# A nanobody against an NTF2 family protein from Aureibaculum

The surface covered by this nanobody was built from several β-strands, a neighbouring helix and nearby loops, with hydrophobic side chains lying among polar and charged ones. It belonged to a nuclear transport factor 2 (NTF2) family protein from Aureibaculum, of which the sequence here may be a single domain. All structures and outcomes below were predicted by computation, and none was measured.

Target sequence: MSQMTFAQSNDELEIKEVIDVFFEGLHAGDTLKIKETVGGKVIMQSVNNSGLKSVIFSDFLKNIASINPETTKIKEKIISLNIKSDGVMANAWAPYEFYINSEFSHCGINSFQLIKIEGNWKIIYIIDTRRKDNCN

Starting nanobody: QVKLQQSGGGLVQPGGSLRLSCAASESLNIFHDLGWYRQAPGNQRELVATIDFFGFTDYADSVKGRFTISRDNAKNTVYLQMNNLEPGDTAVYYCNLLDDDPREEDEEYWGQGTQVTVSS

The predicted pose of the binder on its target:
Amino acid sequence: MSQMTFAQSNDELEIKEVIDVFFEGLHAGDTLKIKETVGGKVIMQSVNNSGLKSVIFSDFLKNIASINPETTKIKEKIISLNIKSDGVMANAWAPYEFYINSEFSHCGINSFQLIKIEGNWKIIYIIDTRRKDNCN
Amino acid sequence: QVKLQQSGGGLVQPGGSLRLSCAASESLNIFHDLGWYRQAPGNQRELVATIDFFGFTDYADSVKGRFTISRDNAKNTVYLQMNNLEPGDTAVYYCNLLDDDPREEDEEYWGQGTQVTVSS
């Protein structure tokens, strides 16, 4: 007889909440919310057929803060979220569609790596793919 | 309609540093991807570095670790910090703006160019 532990169910819910808060911060331009979800030296990257791109996290936050909310609304729509955890480490696989002012911009997959620091899940690595077709 | 005004550049000794600037005549927005290209005499224009609105950067292999592209959206400006310059970096440098609004065809704009000369 197989039993799921309460701690495993709690980890998945906690990891989902961290990711939800990250995107809530992104959508609102709330850099403090974004910062709360990441570990100190978070690595952020994007890849397509042209190659691998990186951003310094503080520059990412500065650019998010520069969005004029009167003219620009961004929305990263998460299609599904698949989480695997192993006590102190986890990953998440999140297909997405990105919209600017309600217009489709691009789609892809977010891949997250998280670790548990002093009892709290923190994102330490994000890499995505970006494309304009084959979003299904 | 977007005009790109470059500044910086000049003559520098090998191992020296320069910072190039490029100011856009309109507010930089989420659709604007920025970059720096260079062209030495007799060569084709080559990509040096790119940066998107969120700050994701890419670099030509020849400049990795020595050059840093950055953007300041509040000042409508893109920068190229060039360190440890070598004679092979001598070229005219051009800033580039690609307007990638998905509702319209892509539009591309170029700065006027600025000379960088690294002399031994």
């Amino acid at each position: 007889m197989s039993q799921m532990t309460f701690a495993q169910s709690n980890d998945e819910l906690e990891i989902k909440e961290v990711i939800d808060v990250f995107f809530e911060g992104l959508h609102a331009g709330d850099t403090l919310k974004i910062k709360e979800t990441v570990g100190g030296k978070v690595i952020m990257q994007s890849v397509n057929n042209s190659g691998l791109k990186s951003v310094i996290f503080s520059d990412f936050l500065k650019n998010i803060a520069s969005i004029n909310p009167e003219t620009t609304k961004i929305k990263e729509k998460i299609i599904s979220l698949n989480i695997k955890s192993d006590g102190v480490m986890a990953n998440a696989w999140a297909p997405y569609e990105f919209y600017i002012n309600s217009e489709f911009s691009h789609c892809g997959i977010n891949s997250f790596q998280l670790i548990k620091i002093e009892g709290n899940w923190k994102i330490i690595y994000i890499i995505d793919t970006r494309r304009k077709d084959n979003c299904n | 309609q977007v005009k790109l005004q470059q500044s910086g550049g000049g003559l520098v000794q090998p191992g020296g540093s320069l910072r190039l600037s490029c100011a856009a005549s309109e507010s930089l927005n989420i659709f604007h991807d920025l970059g720096w290209y260079r062209q030495a005499p007799g060569n084709q224009r080559e990509l040096v570095a790119t940066i998107d609105f969120f700050g994701f950067t890419d670099y030509a292999d020849s400049v990795k670790g020595r050059f840093t592209i950055s953007r300041d959206n509040a000042k409508n400006t893109v920068y190229l910090q060039m360190n440890n310059l070598e004679p092979g970096d001598t070229a005219v440098y051009y800033c580039n703006l690609l307007d990638d609004d998905p509702r319209e065809e892509d539009e591309e704009y170029w700065g006027q160019g600025t000379q960088v000369t690294v002399s031994s």

Residues are numbered sequentially along each chain, not by an antibody scheme. At the start, the binder's CDR2 lay across the target's strand residues Met44 to Ser46 and Lys53 to Val55, reached the helix around Phe60 and Asn63, and made a salt bridge from Asp52 to the target's Arg130. CDR1 met the target's Ile100, and CDR3 its Glu103. Each candidate was made from, and compared with, the best design so far, called the incumbent.

## 1. F56T

The F56T substitution in CDR2 ranked far lower than the starting design. The binder's Phe56 had rested against a broad patch of the target: Met44, Gln45, Ser46, Lys53, Ser54, Val55 and Phe60. With threonine, the complex could not be modelled with confidence. A short, branched side chain probably could not cover what the ring had covered.

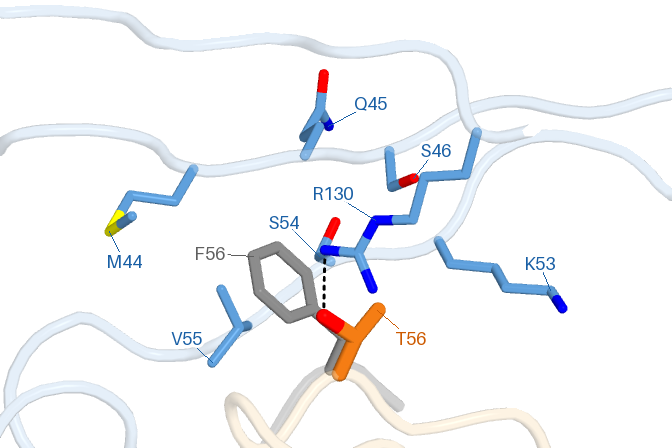
F56T near the target's Met44, Ser46, Val55 and Arg130, with the old side chain in gray, the new one in orange and target residues in blue. Throughout, dashed lines are the polar contacts of just the one model drawn; the text goes by what most predictions agree on, which may be fewer bonds.

## 2. I30V

With I30V in CDR1, the modelled interaction got weaker. Valine kept isoleucine's contact with the target's Ile100 and added Thr72, while the binder's Phe54 gained the target's Ile74. The contacts therefore did not explain the decline, although valine does offer less hydrophobic surface.

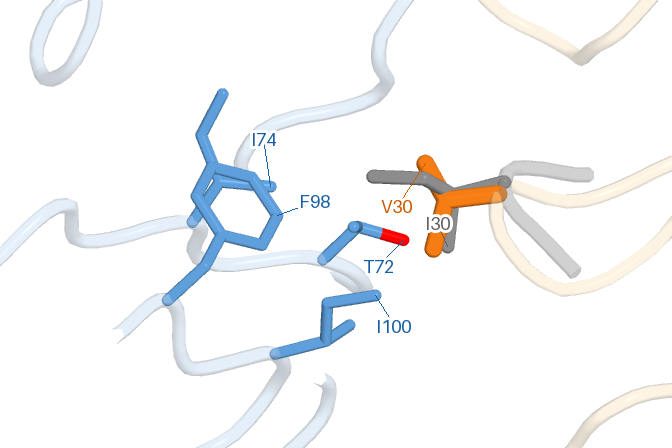
I30V beside the target's Thr72, Ile74, Phe98 and Ile100.

## 3. F54M

F54M, in CDR2, made the modelled interface deteriorate sharply. The binder's Phe54 had sat among the target's Phe60, Ile64 and Phe98. Methionine preserved the backbone hydrogen bond to the target's Asn63 and the contact with Ile64, but lost both aromatic partners. Hydrophobicity alone was apparently insufficient in a site that suited a flat, rigid ring.

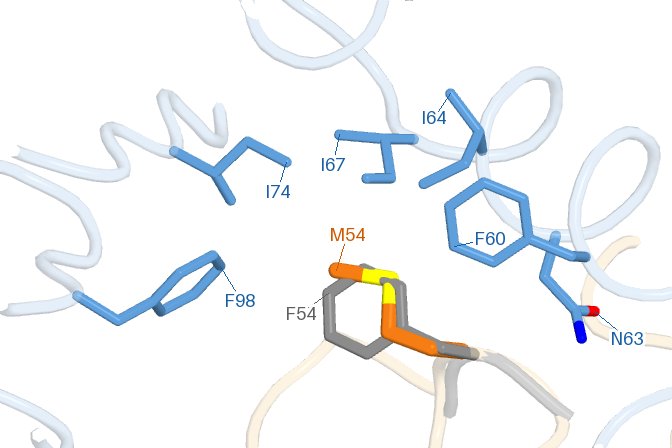
F54M among the target's Phe60, Asn63, Ile64 and Phe98.

## 4. F56D

The candidate carrying F56D ranked far lower, and no reliable binding mode emerged. Aspartate removed the ring that had spanned the target's strands and put a charge near Met44 and Val55. Lost packing and the cost of desolvating a carboxylate were both plausible causes, even with the target's Lys53 and Arg130 nearby.

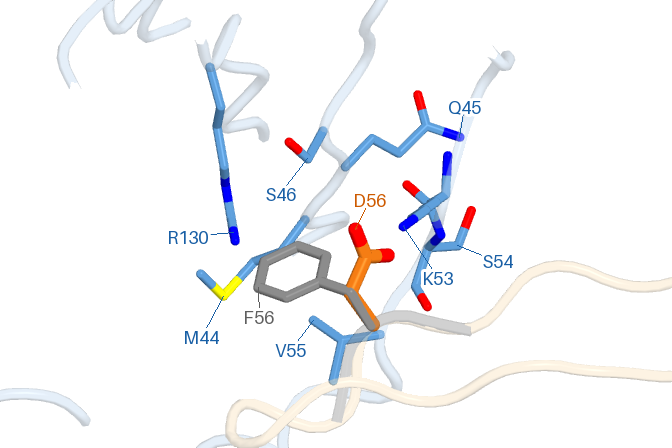
F56D, with the variant laid onto the earlier design's pose, near the target's Met44, Lys53, Val55 and Arg130.

## 5. D58Y

D58Y in CDR2 strengthened the modelled interaction. The binder's Asp58 had only grazed the target's Ser50, Leu52 and Lys53, whereas tyrosine settled against Gly51 and Lys53. Glycine leaves its backbone exposed and lysine has a long aliphatic stem, so the pair likely made a good seat for a ring. A hydrogen bond from the binder's framework Asn73 to the target's Ser66 was lost, but this candidate became the incumbent.

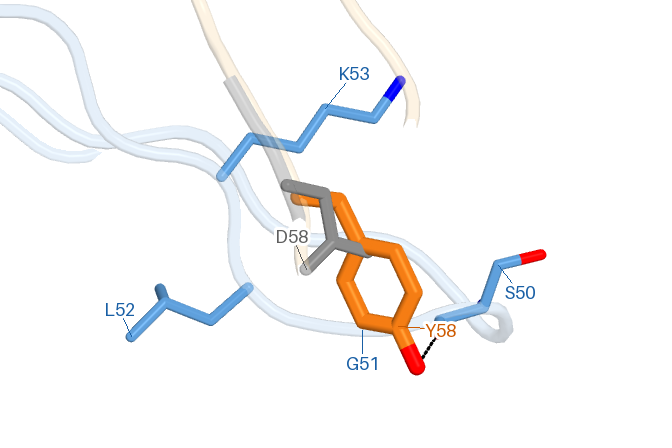
D58Y alongside the target's Ser50, Gly51, Leu52 and Lys53.

## 6. T57I

The modelled interface improved with T57I, next door in CDR2. Threonine had made a backbone-to-backbone hydrogen bond with the target's Ser54, as well as a side-chain bond to that residue's backbone. Isoleucine retained only the main-chain link, so the contacts did not account for the gain. Its β-branched shape was at least compatible with an extended backbone. T57I was carried forward with D58Y.

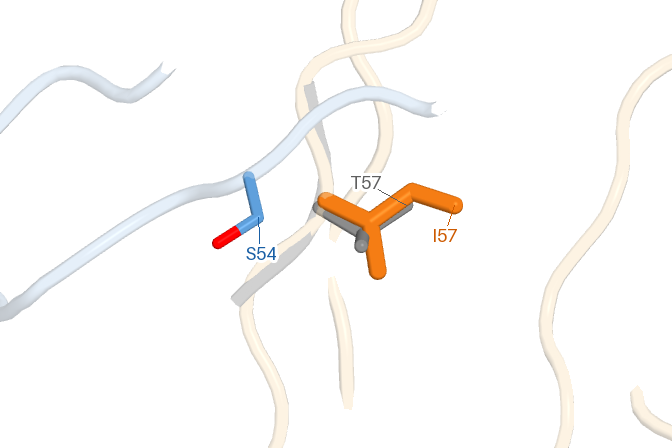
T57I opposite the target's Ser54.

## 7. F53R

F53R, also in CDR2, ranked far below the incumbent. The binder's Phe53 had leaned on the target's Ile67 while its backbone hydrogen-bonded to Asn63. The arginine candidate could not be placed dependably on the target, perhaps because a flexible, charged side chain was a poor partner for that hydrophobic part of the surface.

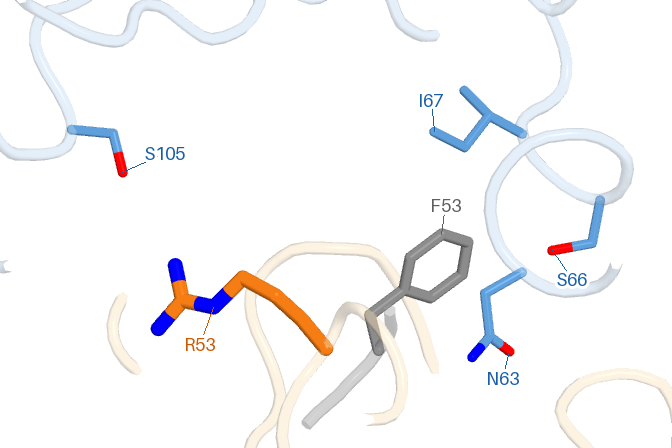
F53R near the target's Asn63, Ser66, Ile67 and Ser105.

## 8. P102Y

In CDR3, P102Y weakened the modelled interaction. The binder's Pro102 had touched the target's Glu103 and Phe104, but tyrosine met only Phe104. The binder's Tyr58 also slipped off the target's Gly51. Proline restricts its backbone and may have helped shape the loop in a way that a larger ring could not.

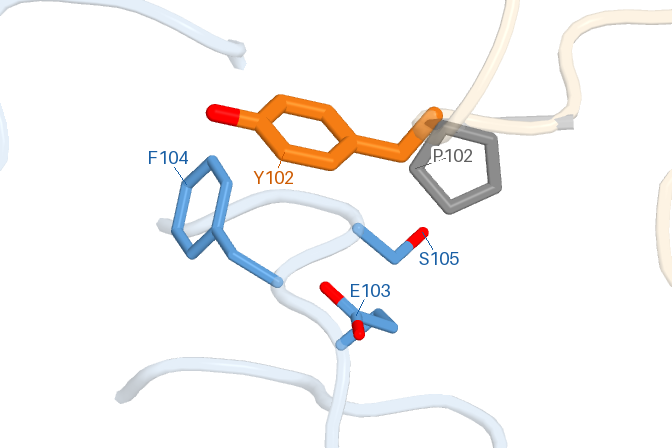
P102Y beside the target's Glu103, Phe104 and Ser105.

## 9. F31R and F56Y

Together, F31R in CDR1 and F56Y in CDR2 ranked higher than the incumbent. Arginine maintained phenylalanine's packing against the target's Ile100 and added a hydrogen bond to its backbone. Tyr56 kept most of the old ring's footprint, giving up the target's Met44 and gaining Arg130. Elsewhere, the binder's Phe54 lost contact with the target's Ile74.

Each substitution offered a polar group while preserving a packing surface, which may have suited this mixed patch. Their contributions could not be separated, and both joined D58Y and T57I in the new incumbent.

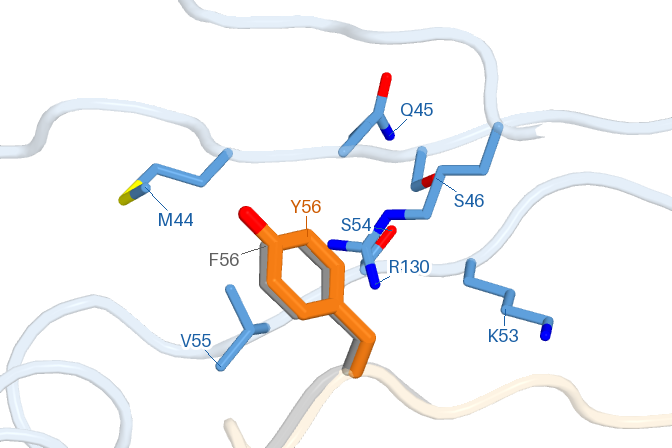
F56Y near the target's Met44, Gln45, Ser46, Lys53, Val55 and Arg130.

## 10. F54E

With F54E, the modelled interaction became much weaker. Glutamate formed a salt bridge with the target's Arg130 and kept the Phe60 contact and the backbone bond to Asn63, but lost Ile64 and Phe98. The binder's Tyr56 traded the target's Arg130 for Met44, its Ile30 left the target's Thr72, and its Arg31 lost the hydrogen bond to Ile100. As with methionine, the likely problem was the missing ring, for which an ion pair did not compensate.

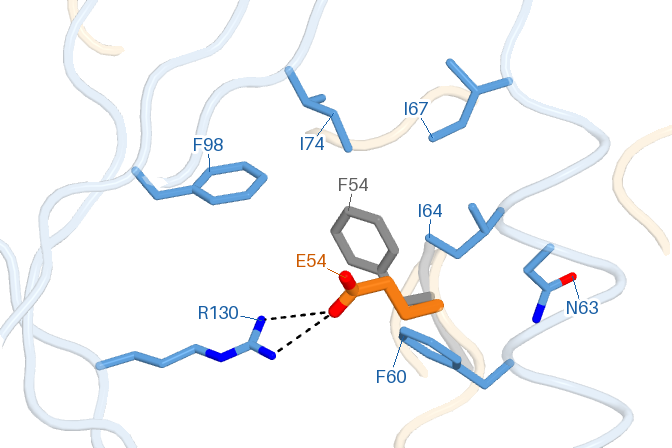
F54E among the target's Phe60, Ile64, Phe98 and Arg130.

## 11. Y56I

Y56I dropped the candidate far down the ranking and left its position on the target uncertain. The binder's Tyr56 had stretched across the target's Gln45, Ser46, Lys53, Val55, Phe60 and Arg130. Since hydrophobic isoleucine fared poorly, as threonine and aspartate had, the site seemed to need the breadth of an aromatic ring.

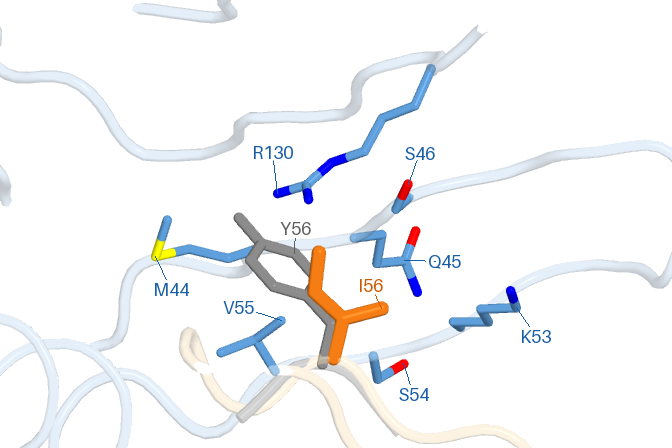
Y56I near the target's Gln45, Ser46, Lys53, Val55 and Arg130.

## 12. R31F and I57T

Restoring two starting residues, through R31F and I57T, made the modelled interface deteriorate greatly. Phe31 still touched the target's Ile100 but could not hydrogen-bond to its backbone, while Thr57 regained its side-chain bond to the target's Ser54. The binder also lost the contacts of Tyr58 with the target's Gly51 and of Pro102 with Glu103, plus a salt bridge from Asp106 to the target's Lys132. The result supported keeping Arg31 and Ile57 without showing how much each mattered.

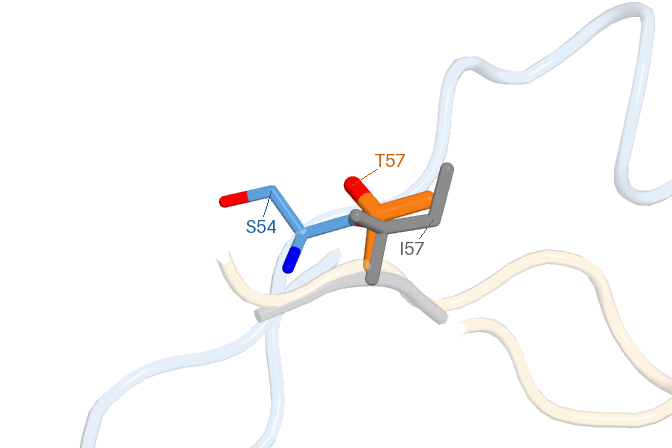
I57T opposite the target's Ser54.

## 13. I30V and D100V

The pairing of I30V with D100V in CDR3 ranked lower. Val30 added the target's Ile67 and Ile74 to the existing Thr72 and Ile100 contacts, but the binder's Val100 only brushed the target's Lys132, where aspartate had formed a salt bridge. The binder's Phe54 and Tyr56 gained a little packing, while its Arg31 lost the hydrogen bond and Tyr58 and Pro102 shed contacts. I30V had already ranked lower alone in an earlier background, so the broken salt bridge could not be singled out.

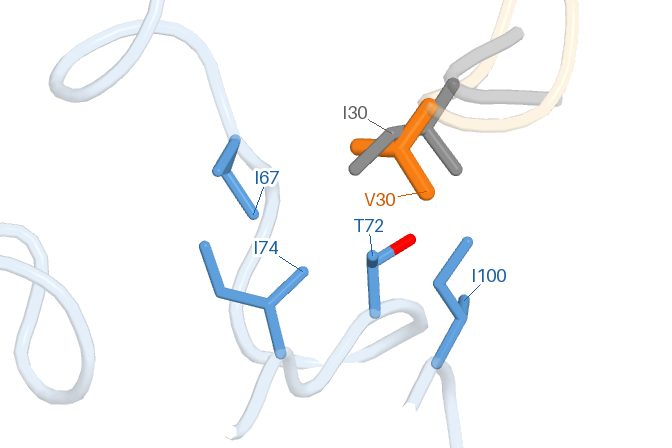
I30V among the target's Ile67, Thr72, Ile74 and Ile100.

## 14. I30A and Y58D

I30A combined with Y58D gave a far weaker modelled interaction. Alanine kept the target's Ile100 but lost Thr72, and aspartate kept Lys53 but lost Gly51. The binder's Arg31 exchanged its backbone partner for a salt bridge with the target's Glu103, Phe54 gained the target's Ile74, and Asp106 parted from the target's Lys132. Shrinking both side chains probably cost packing, in line with the earlier single substitutions at these positions.

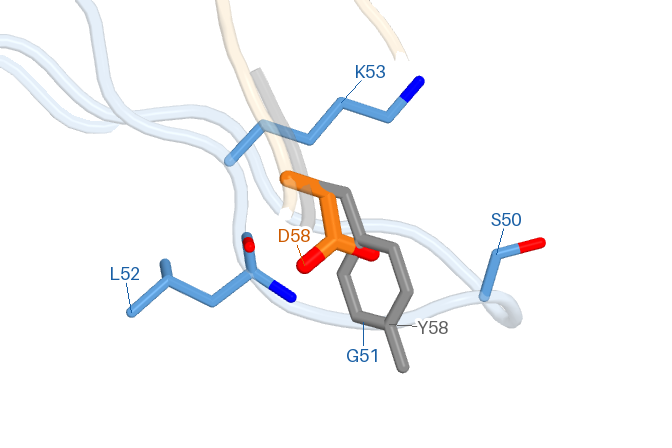
Y58D alongside the target's Ser50, Gly51, Leu52 and Lys53.

## 15. I30W

Under I30W, the modelled interface deteriorated severely. Tryptophan touched the target's Ile100 but no longer Thr72. The binder's Arg31 lost both its packing and its hydrogen bond with the target's Ile100, and Phe53 lost its backbone bond to the target's Asn63. The bulky indole seemed to displace its neighbours. Taken with valine, this suggested a narrow size preference at position 30.

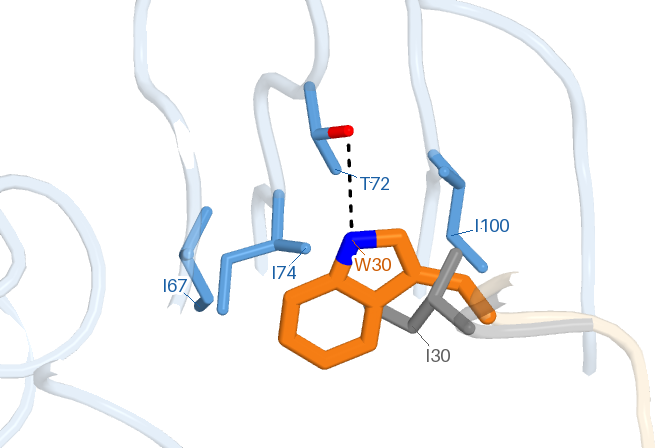
I30W near the target's Ile67, Thr72, Ile74 and Ile100.

## 16. Y56R and Y58G

The candidate with Y56R and Y58G ranked far lower. Of tyrosine's contacts, Arg56 retained only the target's Ser46 and Val55. It formed a salt bridge with the target's Asp128, but brought its positive charge close to Arg130. Gly58 made only glancing contact with the target's Leu52 and Lys53, and the binder's Ile30 lost the target's Thr72. New salt bridges from the binder's Asp33 and Asp100 to the target's Arg130 apparently could not offset the removal of both rings, though neither substitution was isolated.

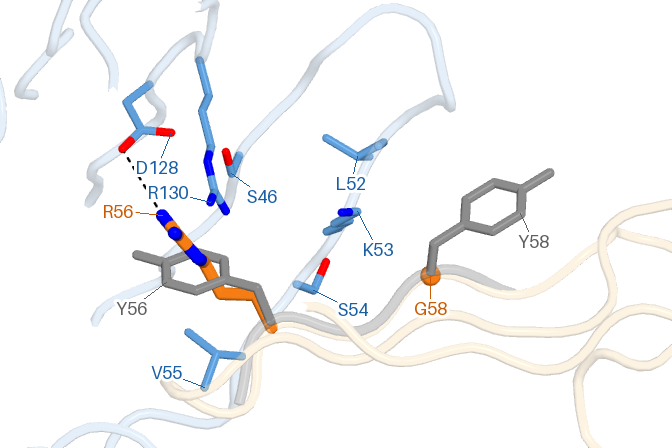
Y56R and Y58G near the target's Ser46, Lys53, Val55, Asp128 and Arg130.

## The final design

The best design overall was candidate 9, carrying F31R, F56Y, T57I and D58Y. It ranked far higher than the starting nanobody, and its interface was predicted with confidence.

Final nanobody: QVKLQQSGGGLVQPGGSLRLSCAASESLNIRHDLGWYRQAPGNQRELVATIDFFGYIYYADSVKGRFTISRDNAKNTVYLQMNNLEPGDTAVYYCNLLDDDPREEDEEYWGQGTQVTVSS

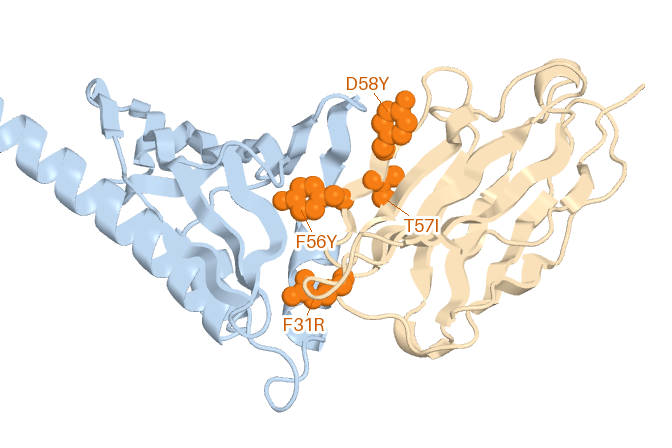
The whole final complex, with the target in pale blue, the binder in pale orange and side chains that differ from the start as orange spheres.

## What the predictions favored

The predictions favored an aromatic CDR2 as the core of the interface: Phe53 against the target's Ile67, Phe54 among its Phe60, Ile64 and Phe98, tyrosine or phenylalanine at position 56 across its strands, and Tyr58 over its Gly51 and Lys53. Backbone hydrogen bonds to the target's Asn63 and Ser54 accompanied these rings, with isoleucine preferred to threonine at binder position 57.

In CDR1, they favored the medium-sized hydrophobic Ile30 beside the target's Thr72 and Ile100, and supported Arg31, though it was only tested alongside other substitutions. In CDR3, proline was preferred to tyrosine at position 102. The binder's Asp52 paired with the target's Arg130, and its Asp100 and Asp106 with Lys132, but the value of these salt bridges was never tested separately.

The changes to avoid were shrinking or enlarging Ile30 and, above all, replacing a CDR2 ring with a small, aliphatic or charged side chain, even one that gained a salt bridge.